Notebook on an antibody Fv against a HalOD1 output domain-containing protein

The target is MKRAQPDGISDSATASSGTTFDFDPGRETIVVDVVEAVSAIAGVEAQQFEPRLYEAIDPDALTRLIQSGGDGVSVSFELGEYQVTVRGRGEIEVADL
The starting design, heavy chain then light chain, is VH: QVQLQESGPGLVAPSQSLSITCTVSGFSLTSYSVNWVRQPPGKGLEWLGMIYSDGSTSYNSALKSRLSISKDNSKSQVFLKMNSLHTDDTARYYCARDGFGYFDYWGQGTTLTVSS VL: DIVLTQSPASLSASVGETVTITCRASGNVYGLLAWYQQKQGKSPQLLVYYASRLADGVPSRFSGSGSGTQYSLKINSLQPDDFGSYYCQHAGNQPFTFGGGTKLEIK

Backbone model:
């Protein structure tokens, strides 16, 4: 089953088994961007769960890390049945566990 | 066509228990959470709690000891139970679908009056 | 619990005016903030979610903005249908809470 491609998804399937979303790491929207990315994937799959980011990772810590880190910083965590990777260069990847 | 509809007893005596049913259609309770919200006459909205798609719950901190939310996925029904009713519990009670942190569809609400 | 403080509690305005309603959170809600409109005797209706996203069918004269602990709803060029009550609600953590509401009345 193929994943949906919401706005901002990268088609670079050769580097990752997940779906990639772009975001602006300089804005205070990182938490919304993650929730939207996971919701888009969960809404396409036959299984759904609700993204409860605040139960999976400290949102303040995630935000500080991404905003203060360089383009090479990467944070990975589990949210529901997905592995979420947020990259300082403005990428969110959502992949099956 | 997403729809939610509340049904309840209308009038209940103090110290008794409330049971309100939210019947949903157009979506599955295994895919979306449902929130409960009340509004006393002439007052604002008060979040009561929610039941997640996986069956876990979260409650308003001030009301937690008196509230219970449950559901029957196969009947597309969510249940709100509130114990030890006070006259201050008089309100219109709504159920609303959770759109992942916002309430995108609401029922019409059902009025509960708590009076002797 | 995060407390949402709306300002003003009420205001009067004329058709064609622009108004702004604010919502201040006692802690960071990370942009997970929604706005609802409620007309007398009706259920609330979603206007804005995630601080700035317009819900389907909502006219573009409505706009939301803000981040962190401070958020606003702006209504340009008020129409007769816009009078009623407005509420903010957050999903930054549990429990969710609503603001106290803003009543927008015709002048």
């Amino acid at each position: 089953m193929k994943r949906a491609q919401p706005d901002g998804i990268s088609d670079s399937a050769t580097a990752s088994s997940g779906t990639t979303f772009d975001f602006d790491p300089g804005r205070e929207t990182i938490v919304v961007d993650v929730v939207e990315a996971v919701s888009a994937i969960a809404g396409v799959e036959a299984q759904q769960f609700e993204p409860r980011l605040y139960e999976a990772i400290d949102p303040d810590a995630l935000t500080r890390l991404i905003q203060s880190g360089g383009d090479g910083v990467s944070v990975s965590f589990e949210l529901g049945e997905y592995q979420v990777t947020v990259r300082g260069r403005g990428e969110i990847e959502v992949a099956d566990l | 066509q997403v729809q939610l509809q509340e049904s309840g007893p209308g009038l209940v005596a103090p110290s008794q228990s409330l049971s309100i049913t939210c019947t949903v259609s157009g979506f599955s309770l295994t895919s979306y959470s449902v929130n409960w919200v009340r509004q006393p006459p002439g007052k604002g909205l008060e979040w009561l709690g929610m039941i997640y798609s996986d069956g876990s719950t979260s409650y308003n901190s001030a009301l937690k000891s008196r509230l219970s939310i449950s559901k029957d996925n196969s009947k597309s029904q969510v249940f709100l139970k509130m114990n030890s009713l006070h006259t201050d519990d008089t309100a219109r009670y709504y159920c609303a679908r959770d759109g992942f942190g916002y309430f995108d569809y609401w029922g019409q609400g059902t009025t509960l009056t708590v009076s002797s | 619990d995060i407390v949402l403080t709306q300002s003003p509690a009420s205001l009067s305005a004329s058709v064609g005016e622009t108004v702004t309603i604010t919502c201040r959170a006692s802690g960071n809600v990370y942009g997970l903030l929604a706005w609802y409109q409620q007309k007398q005797g009706k259920s609330p209706q979603l206007l804005v979610y995630y601080a700035s996203r317009l819900a389907d069918g909502v006219p573009s004269r409505f706009s939301g903005s803000g981040s962190g602990t401070q958020y606003s709803l702006k209504i340009n060029s008020l129409q007769p249908d816009d009078f009623g009550s407005y509420y903010c609600q957050h999903a930054g953590n549990q429990p969710f809470t609503f603001g106290g509401g803003t009543k927008l009345e015709i002048k």

Structures and changes in binding alike were computed here, never measured. Residues are numbered sequentially along each chain shown.

The first design took the starting antibody as the baseline and carried heavy Y52W/S56D and light Y30H. It ranked level with the baseline, which stayed in place. In CDR-H2, heavy Tyr52 had packed on the target's Arg52 and hydrogen-bonded to its Tyr54; Trp52 packed on both and on Glu50, without the hydrogen bond. Heavy Asp56 turned a hydrogen bond to Arg52 into a salt bridge but lay near the target's Glu55, so attraction and repulsion may have offset each other. In CDR-L1, light His30 kept Tyr30's contacts with Val31, Pro59 and Asp60.

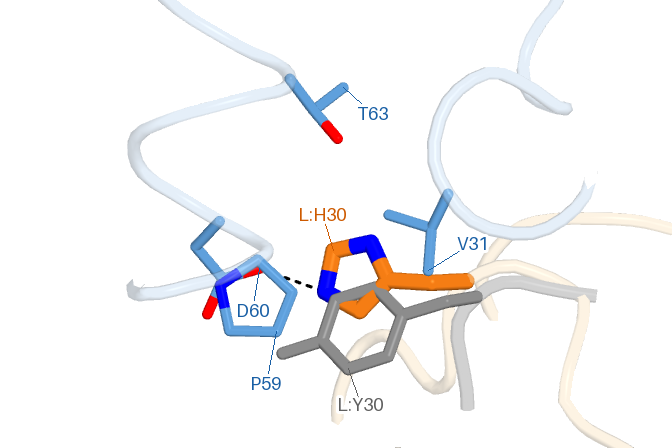
Close-up of light Y30H, with the old side chain in gray, the new one in orange and the target's Val31, Pro59, Asp60 and Thr63 in blue. Each close-up shows one of several predicted models, with close polar atoms joined by dashes; the text goes by what most predictions agree on, which may be fewer bonds.

The next design combined heavy S56D with light Y30H/Q94P. It ranked higher and became the baseline. Heavy Asp56 again formed a salt bridge with the target's Arg52, this time without crowding Glu55, and light His30 again matched Tyr30. In CDR-L3, light Gln94 had packed on and hydrogen-bonded to the target's Tyr54; Pro94 made no lasting contact, while neighboring light Asn93 took over the packing. The binder also shifted on the target. The added charge pairing may have helped, but the three mutations were not separated.

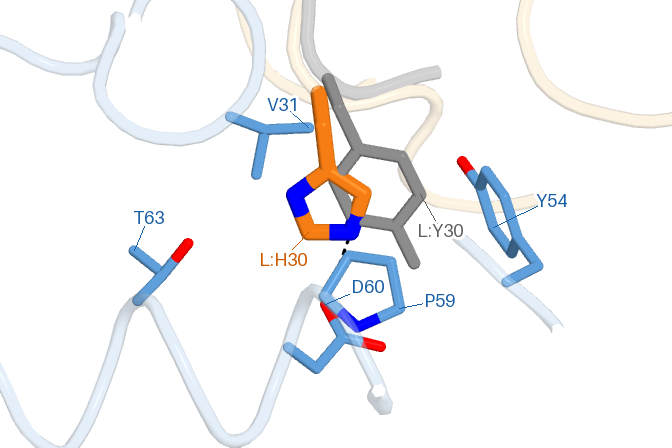
Close-up of light Y30H beside the target's Val31, Tyr54, Pro59, Asp60 and Thr63.

Heavy Y52D/F100H and light R53K came next. This design was strongly disfavored by the calculation, and the baseline stood. Heavy Tyr52 had packed on the target's Glu50 and Arg52, heavy Phe100 in CDR-H3 on Ser39, Glu50 and Pro51, and light Arg53 in CDR-L2 had paired with Glu36. The new model was too uncertain to show what replaced those contacts. One possible cause is the loss of two large aromatic side chains at once; lysine at 53 at least kept the positive charge.

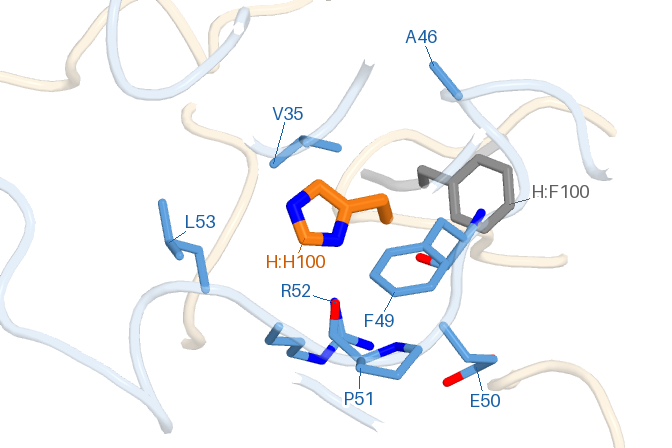
Close-up of heavy F100H beside the target's Val35, Ala46, Phe49, Glu50, Pro51, Arg52 and Leu53.

Heavy S53R/D56S and light Y50W were then tried together. The modelled interaction got much weaker, so the baseline was kept. Heavy Ser53, in CDR-H2, had hydrogen-bonded to the target's Glu50 through backbone and side chain. Arg53 formed a salt bridge there and reached along residues 47 to 50, yet heavy Ser56 lost its hold on Arg52. Light Trp50 kept Tyr50's contacts with Val32, Val35 and Glu36 and added Ser39. Removing the acid opposite Arg52 is a likely cost, though not an isolated one.

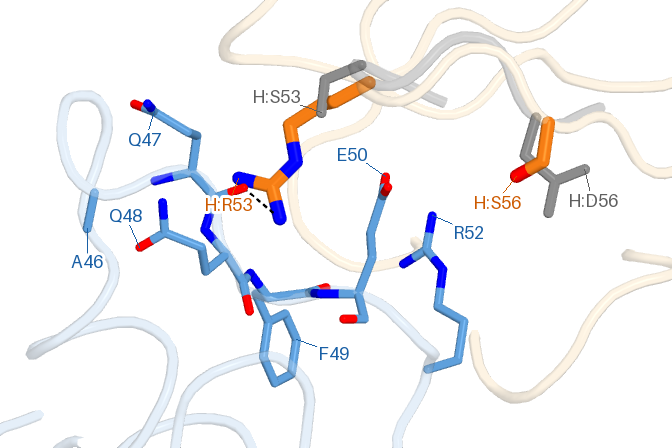
Close-up of heavy S53R and D56S beside the target's Ala46, Gln47, Gln48, Phe49, Glu50 and Arg52.

With heavy Y52W/F100Q and light G92N, the design ranked higher than the baseline and replaced it. Heavy Trp52 packed on the target's Glu50 and Arg52 as Tyr52 had. Heavy Gln100 kept packing on Pro51 and gained a hydrogen bond to Ser39, a polar match that may have contributed. Light Asn92 made only slight contact with Tyr54 and Pro59. The pose moved again: heavy Ser31 now hydrogen-bonded to Gln48, light Pro94 packed on Tyr54, and heavy Asp56 came near the like-charged Glu55.

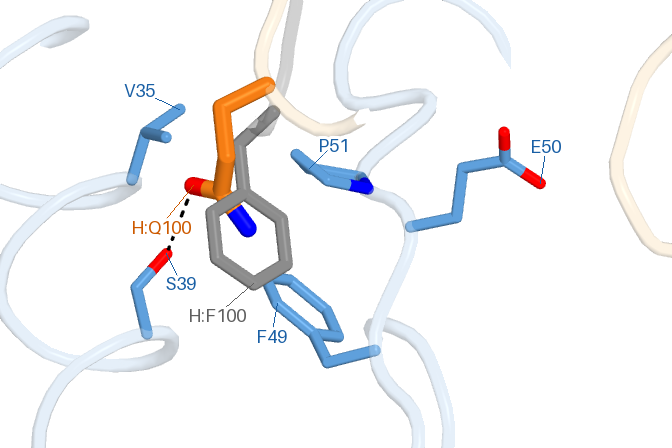
Close-up of heavy F100Q beside the target's Val35, Ser39, Phe49, Glu50 and Pro51.

Another design joined heavy S31G/Y32W to light Y50N. It was expected to be a much weaker binder, and the baseline remained. Heavy Gly31, in CDR-H1, lost Ser31's contacts with the target's Gln48, though heavy Trp32 now packed there. Light Asn50 hydrogen-bonded to Glu36 but no longer reached Val35, and heavy Gln100 lost its packing on Pro51. The smaller side chain at light 50 probably covers the target's valines less well.

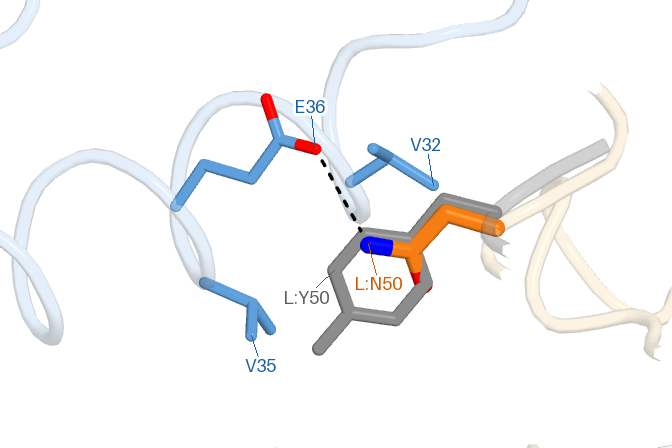
Close-up of light Y50N beside the target's Val32, Val35 and Glu36.

Heavy G99E was paired with light N92D/P94K. The design ranked far lower, leaving the baseline unchanged. In the baseline, heavy Gly99 in CDR-H3 lightly touched the target's Phe49, Glu50 and Pro51, light Asn92 grazed Tyr54 and Pro59, and light Pro94 packed on Tyr54. No reliable new contacts could be read from the model. An acid at heavy 99 would bring negative charge toward Glu50, which may be part of the problem.

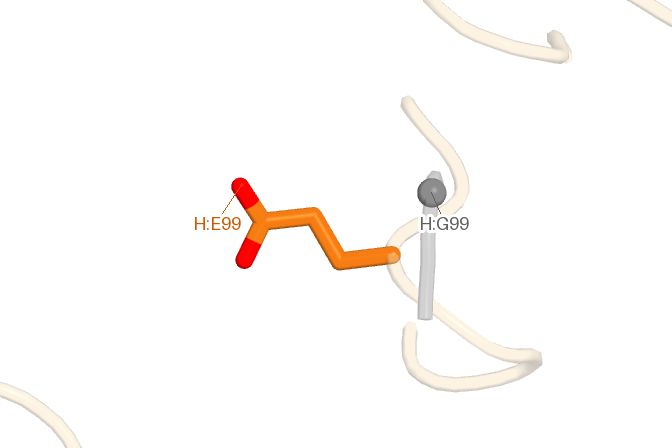
Close-up of heavy G99E, laid onto the earlier design's pose, with no target residue close enough to be drawn.

Heavy S31N and light N93F/P94D followed. The calculation disfavored this design, and the baseline held. Heavy Asn31 only grazed the target's Ala46, Gln47 and Gln48, without Ser31's hydrogen bond to Gln48. Light Phe93 still packed on Tyr54, as Asn93 had, but light Asp94 lost Pro94's contact with that residue. A small, charged side chain is probably a poorer partner for the tyrosine ring than proline.

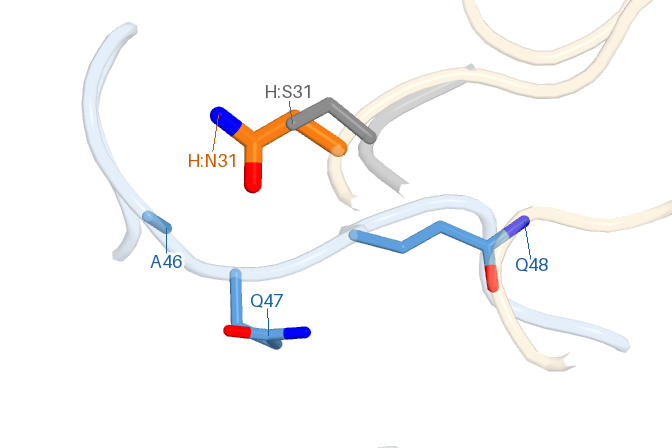
Close-up of heavy S31N beside the target's Ala46, Gln47 and Gln48.

Three heavy-chain mutations, W52F/S53R/Q100S, made up the next design. The predicted binding was much weaker, and the baseline stayed. Heavy Phe52 still packed on the target's Arg52 but not on Glu50. Heavy Arg53 exchanged Ser53's hydrogen bonds to Glu50 for a salt bridge. Heavy Ser100 hydrogen-bonded to the backbone of Gln47, giving up Ser39 and Pro51; serine may simply be too short to keep both. The pose also shifted, costing CDR-H1 its hydrogen bonds to Gln48 and Glu50.

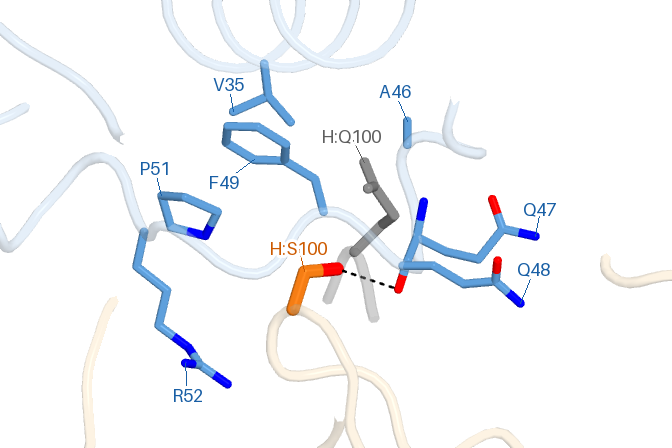
Close-up of heavy Q100S beside the target's Val35, Ala46, Gln47, Gln48, Phe49, Pro51 and Arg52.

Heavy D54R was combined with light Y50N/R53L. This design ranked far below the baseline, which did not change. Heavy Asp54 had formed a salt bridge with the target's Arg52, and light Arg53 one with Glu36, while light Tyr50 packed on Val32, Val35 and Glu36. The new contacts could not be modelled with confidence. Still, the mutations put like charge opposite Arg52 and took away the charge facing Glu36, a plausible reason for the drop.

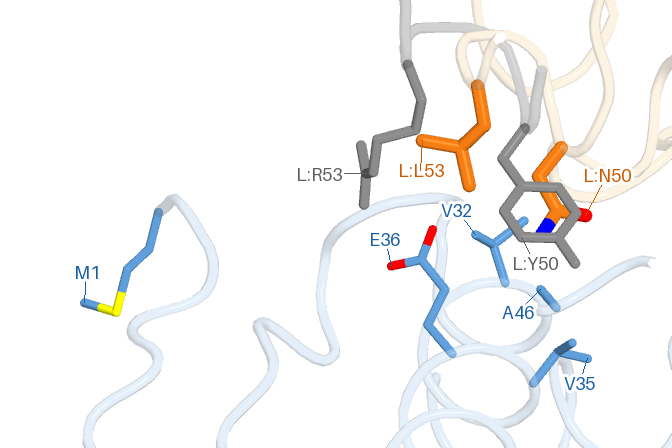
Close-up of light Y50N and R53L beside the target's Met1, Val32, Val35, Glu36 and Ala46.

Heavy T30I/D54Y and light N28L formed another design. It was expected to be a far weaker binder, so the baseline carried on. Heavy Thr30 had merely brushed the target's Gln48, and light Asn28 Glu28 and Asp60, whereas heavy Asp54 held Arg52 by a salt bridge. The new arrangement was again unclear. Tyrosine cannot supply aspartate's negative charge, which may account for some of the loss.

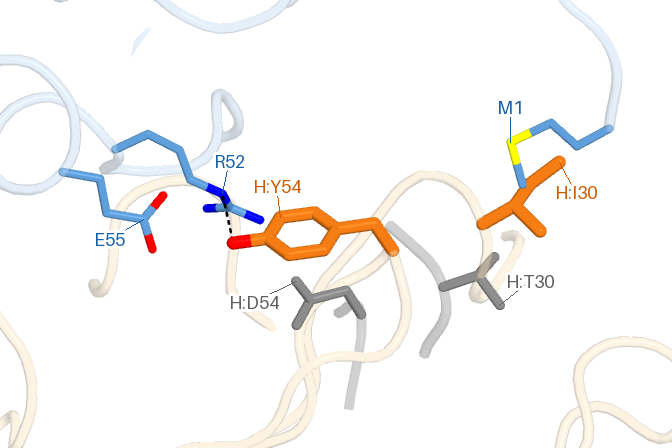
Close-up of heavy D54Y and T30I beside the target's Met1, Arg52 and Glu55.

Next came heavy S53G/D54N/G99L. The modelled interaction weakened greatly, and the baseline was retained. Heavy Gly53 lost both hydrogen bonds to the target's Glu50. Heavy Asn54, close to aspartate in size but uncharged, only grazed Arg52. Heavy Leu99 touched Gln47 instead of Phe49, Glu50 and Pro51, and heavy Ser31 lost its bond to Gln48. The missing charge at 54 is a reasonable suspect, but not the only one.

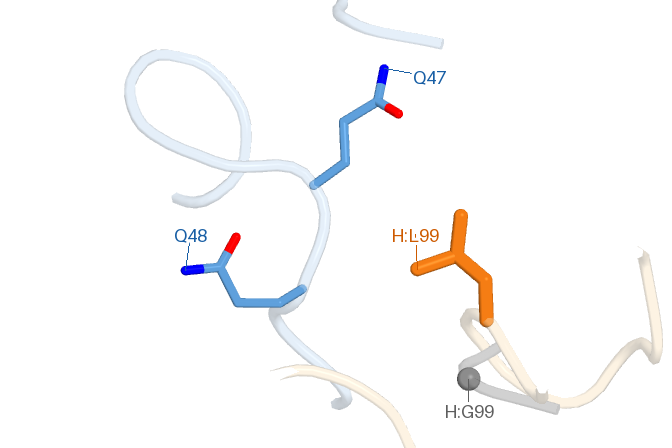
Close-up of heavy G99L beside the target's Gln47 and Gln48.

The design with heavy S58A and light A91S/N93R ranked higher and became the new baseline. Neither heavy 58, in CDR-H2, nor light 91, in CDR-L3, touched the target steadily before or after. Light Arg93 packed on the target's Tyr54, just as Asn93 had. These contacts do not explain the gain.

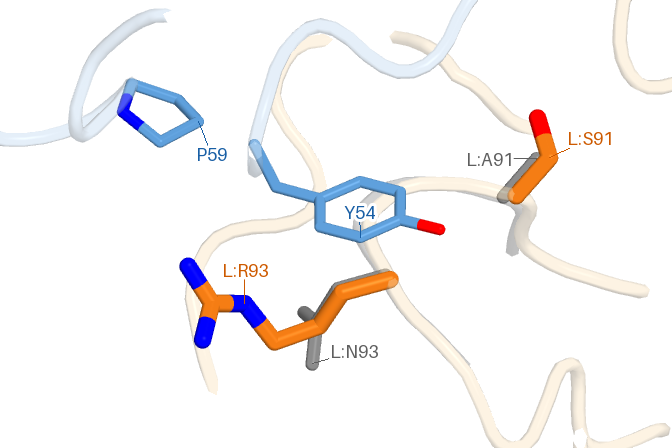
Close-up of light N93R and A91S beside the target's Tyr54 and Pro59.

Light N28G/R53Y/R93F altered only the light chain. This design ranked lower, and the baseline was unchanged. Light Gly28 lost a slight contact with the target's Asp60, while Phe93 still packed on Tyr54. Light Tyr53 packed on and hydrogen-bonded to Glu36, but the salt bridge was gone; losing that charge pairing may have outweighed the new contacts. Heavy Ser33 also gained a hydrogen bond to Glu50.

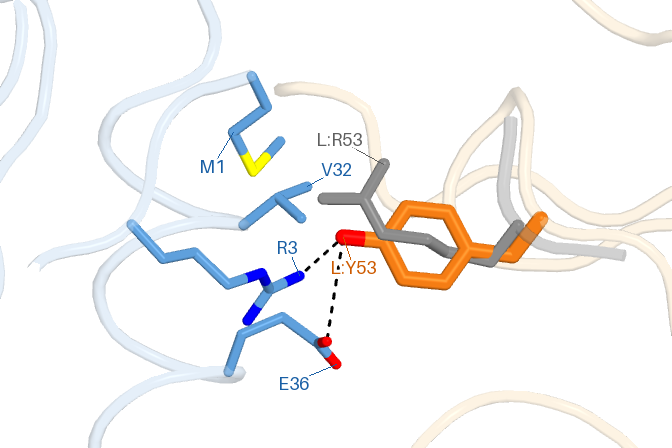
Close-up of light R53Y beside the target's Met1, Arg3, Val32 and Glu36.

Heavy S53R was tested with light Y50K/N92M. The calculation strongly disfavored the design, and the baseline was kept. Heavy Arg53 retained the backbone hydrogen bond to the target's Glu50 and added one to the backbone of Gln48, but lost Ser53's side-chain bond to Glu50. Light Lys50 no longer reached Val35, though light Met92 packed on Pro59. Arginine's bulk may suit position 53 poorly, despite its opposite charge to Glu50.

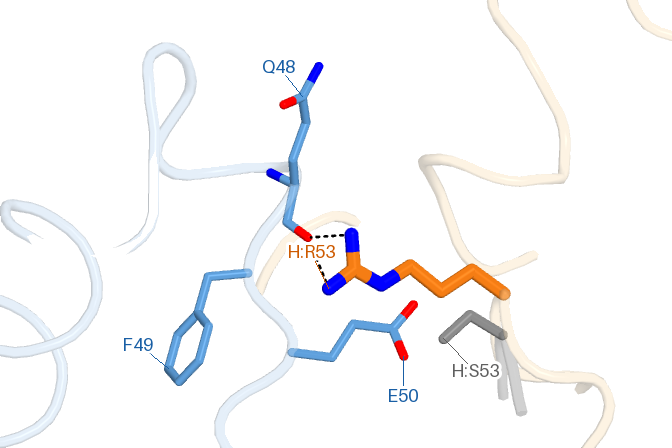
Close-up of heavy S53R beside the target's Gln48, Phe49 and Glu50.

The best design overall was therefore the one that introduced heavy S58A and light A91S/N93R, and it is expected to be a far stronger binder than the starting antibody. Its heavy then light chain sequence is VH: QVQLQESGPGLVAPSQSLSITCTVSGFSLTSYSVNWVRQPPGKGLEWLGMIWSDGDTAYNSALKSRLSISKDNSKSQVFLKMNSLHTDDTARYYCARDGQGYFDYWGQGTTLTVSS VL: DIVLTQSPASLSASVGETVTITCRASGNVHGLLAWYQQKQGKSPQLLVYYASRLADGVPSRFSGSGSGTQYSLKINSLQPDDFGSYYCQHSNRPPFTFGGGTKLEIK

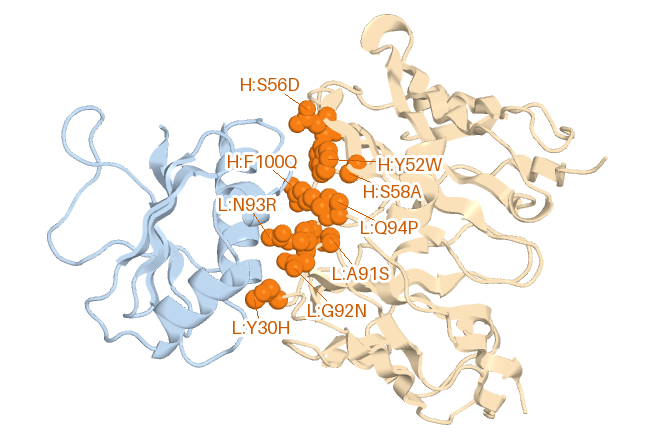
The whole final complex, with the target in pale blue, the binder in pale orange and the side chains that differ from the start as orange spheres.

For this target, the predictions favor acids at heavy 54 and 56, facing the target's Arg52. Every replacement of Asp54 ranked far lower, always alongside other mutations. They also favor a small serine at heavy 53, beside Glu50: arginine and glycine both fared badly, again in company. Heavy 52 appears to want a broad aromatic, with tryptophan in the best design, and heavy 100 a glutamine able to reach Ser39 and Pro51. Serine at heavy 31 and glycine at 99 are safer kept.

On the light chain, Tyr50 belongs against Val32 and Val35, since tryptophan, asparagine and lysine all came with large losses. Arg53 suits Glu36, and Pro94 and Arg93 suit Tyr54, though the reason for arginine's advantage at 93 is unclear. Histidine at light 30 is tolerated. What to avoid, above all, is positive charge facing Arg52, loss of the charge facing Glu36, and trading a well-fitted small residue for a bulky one merely to gain contacts.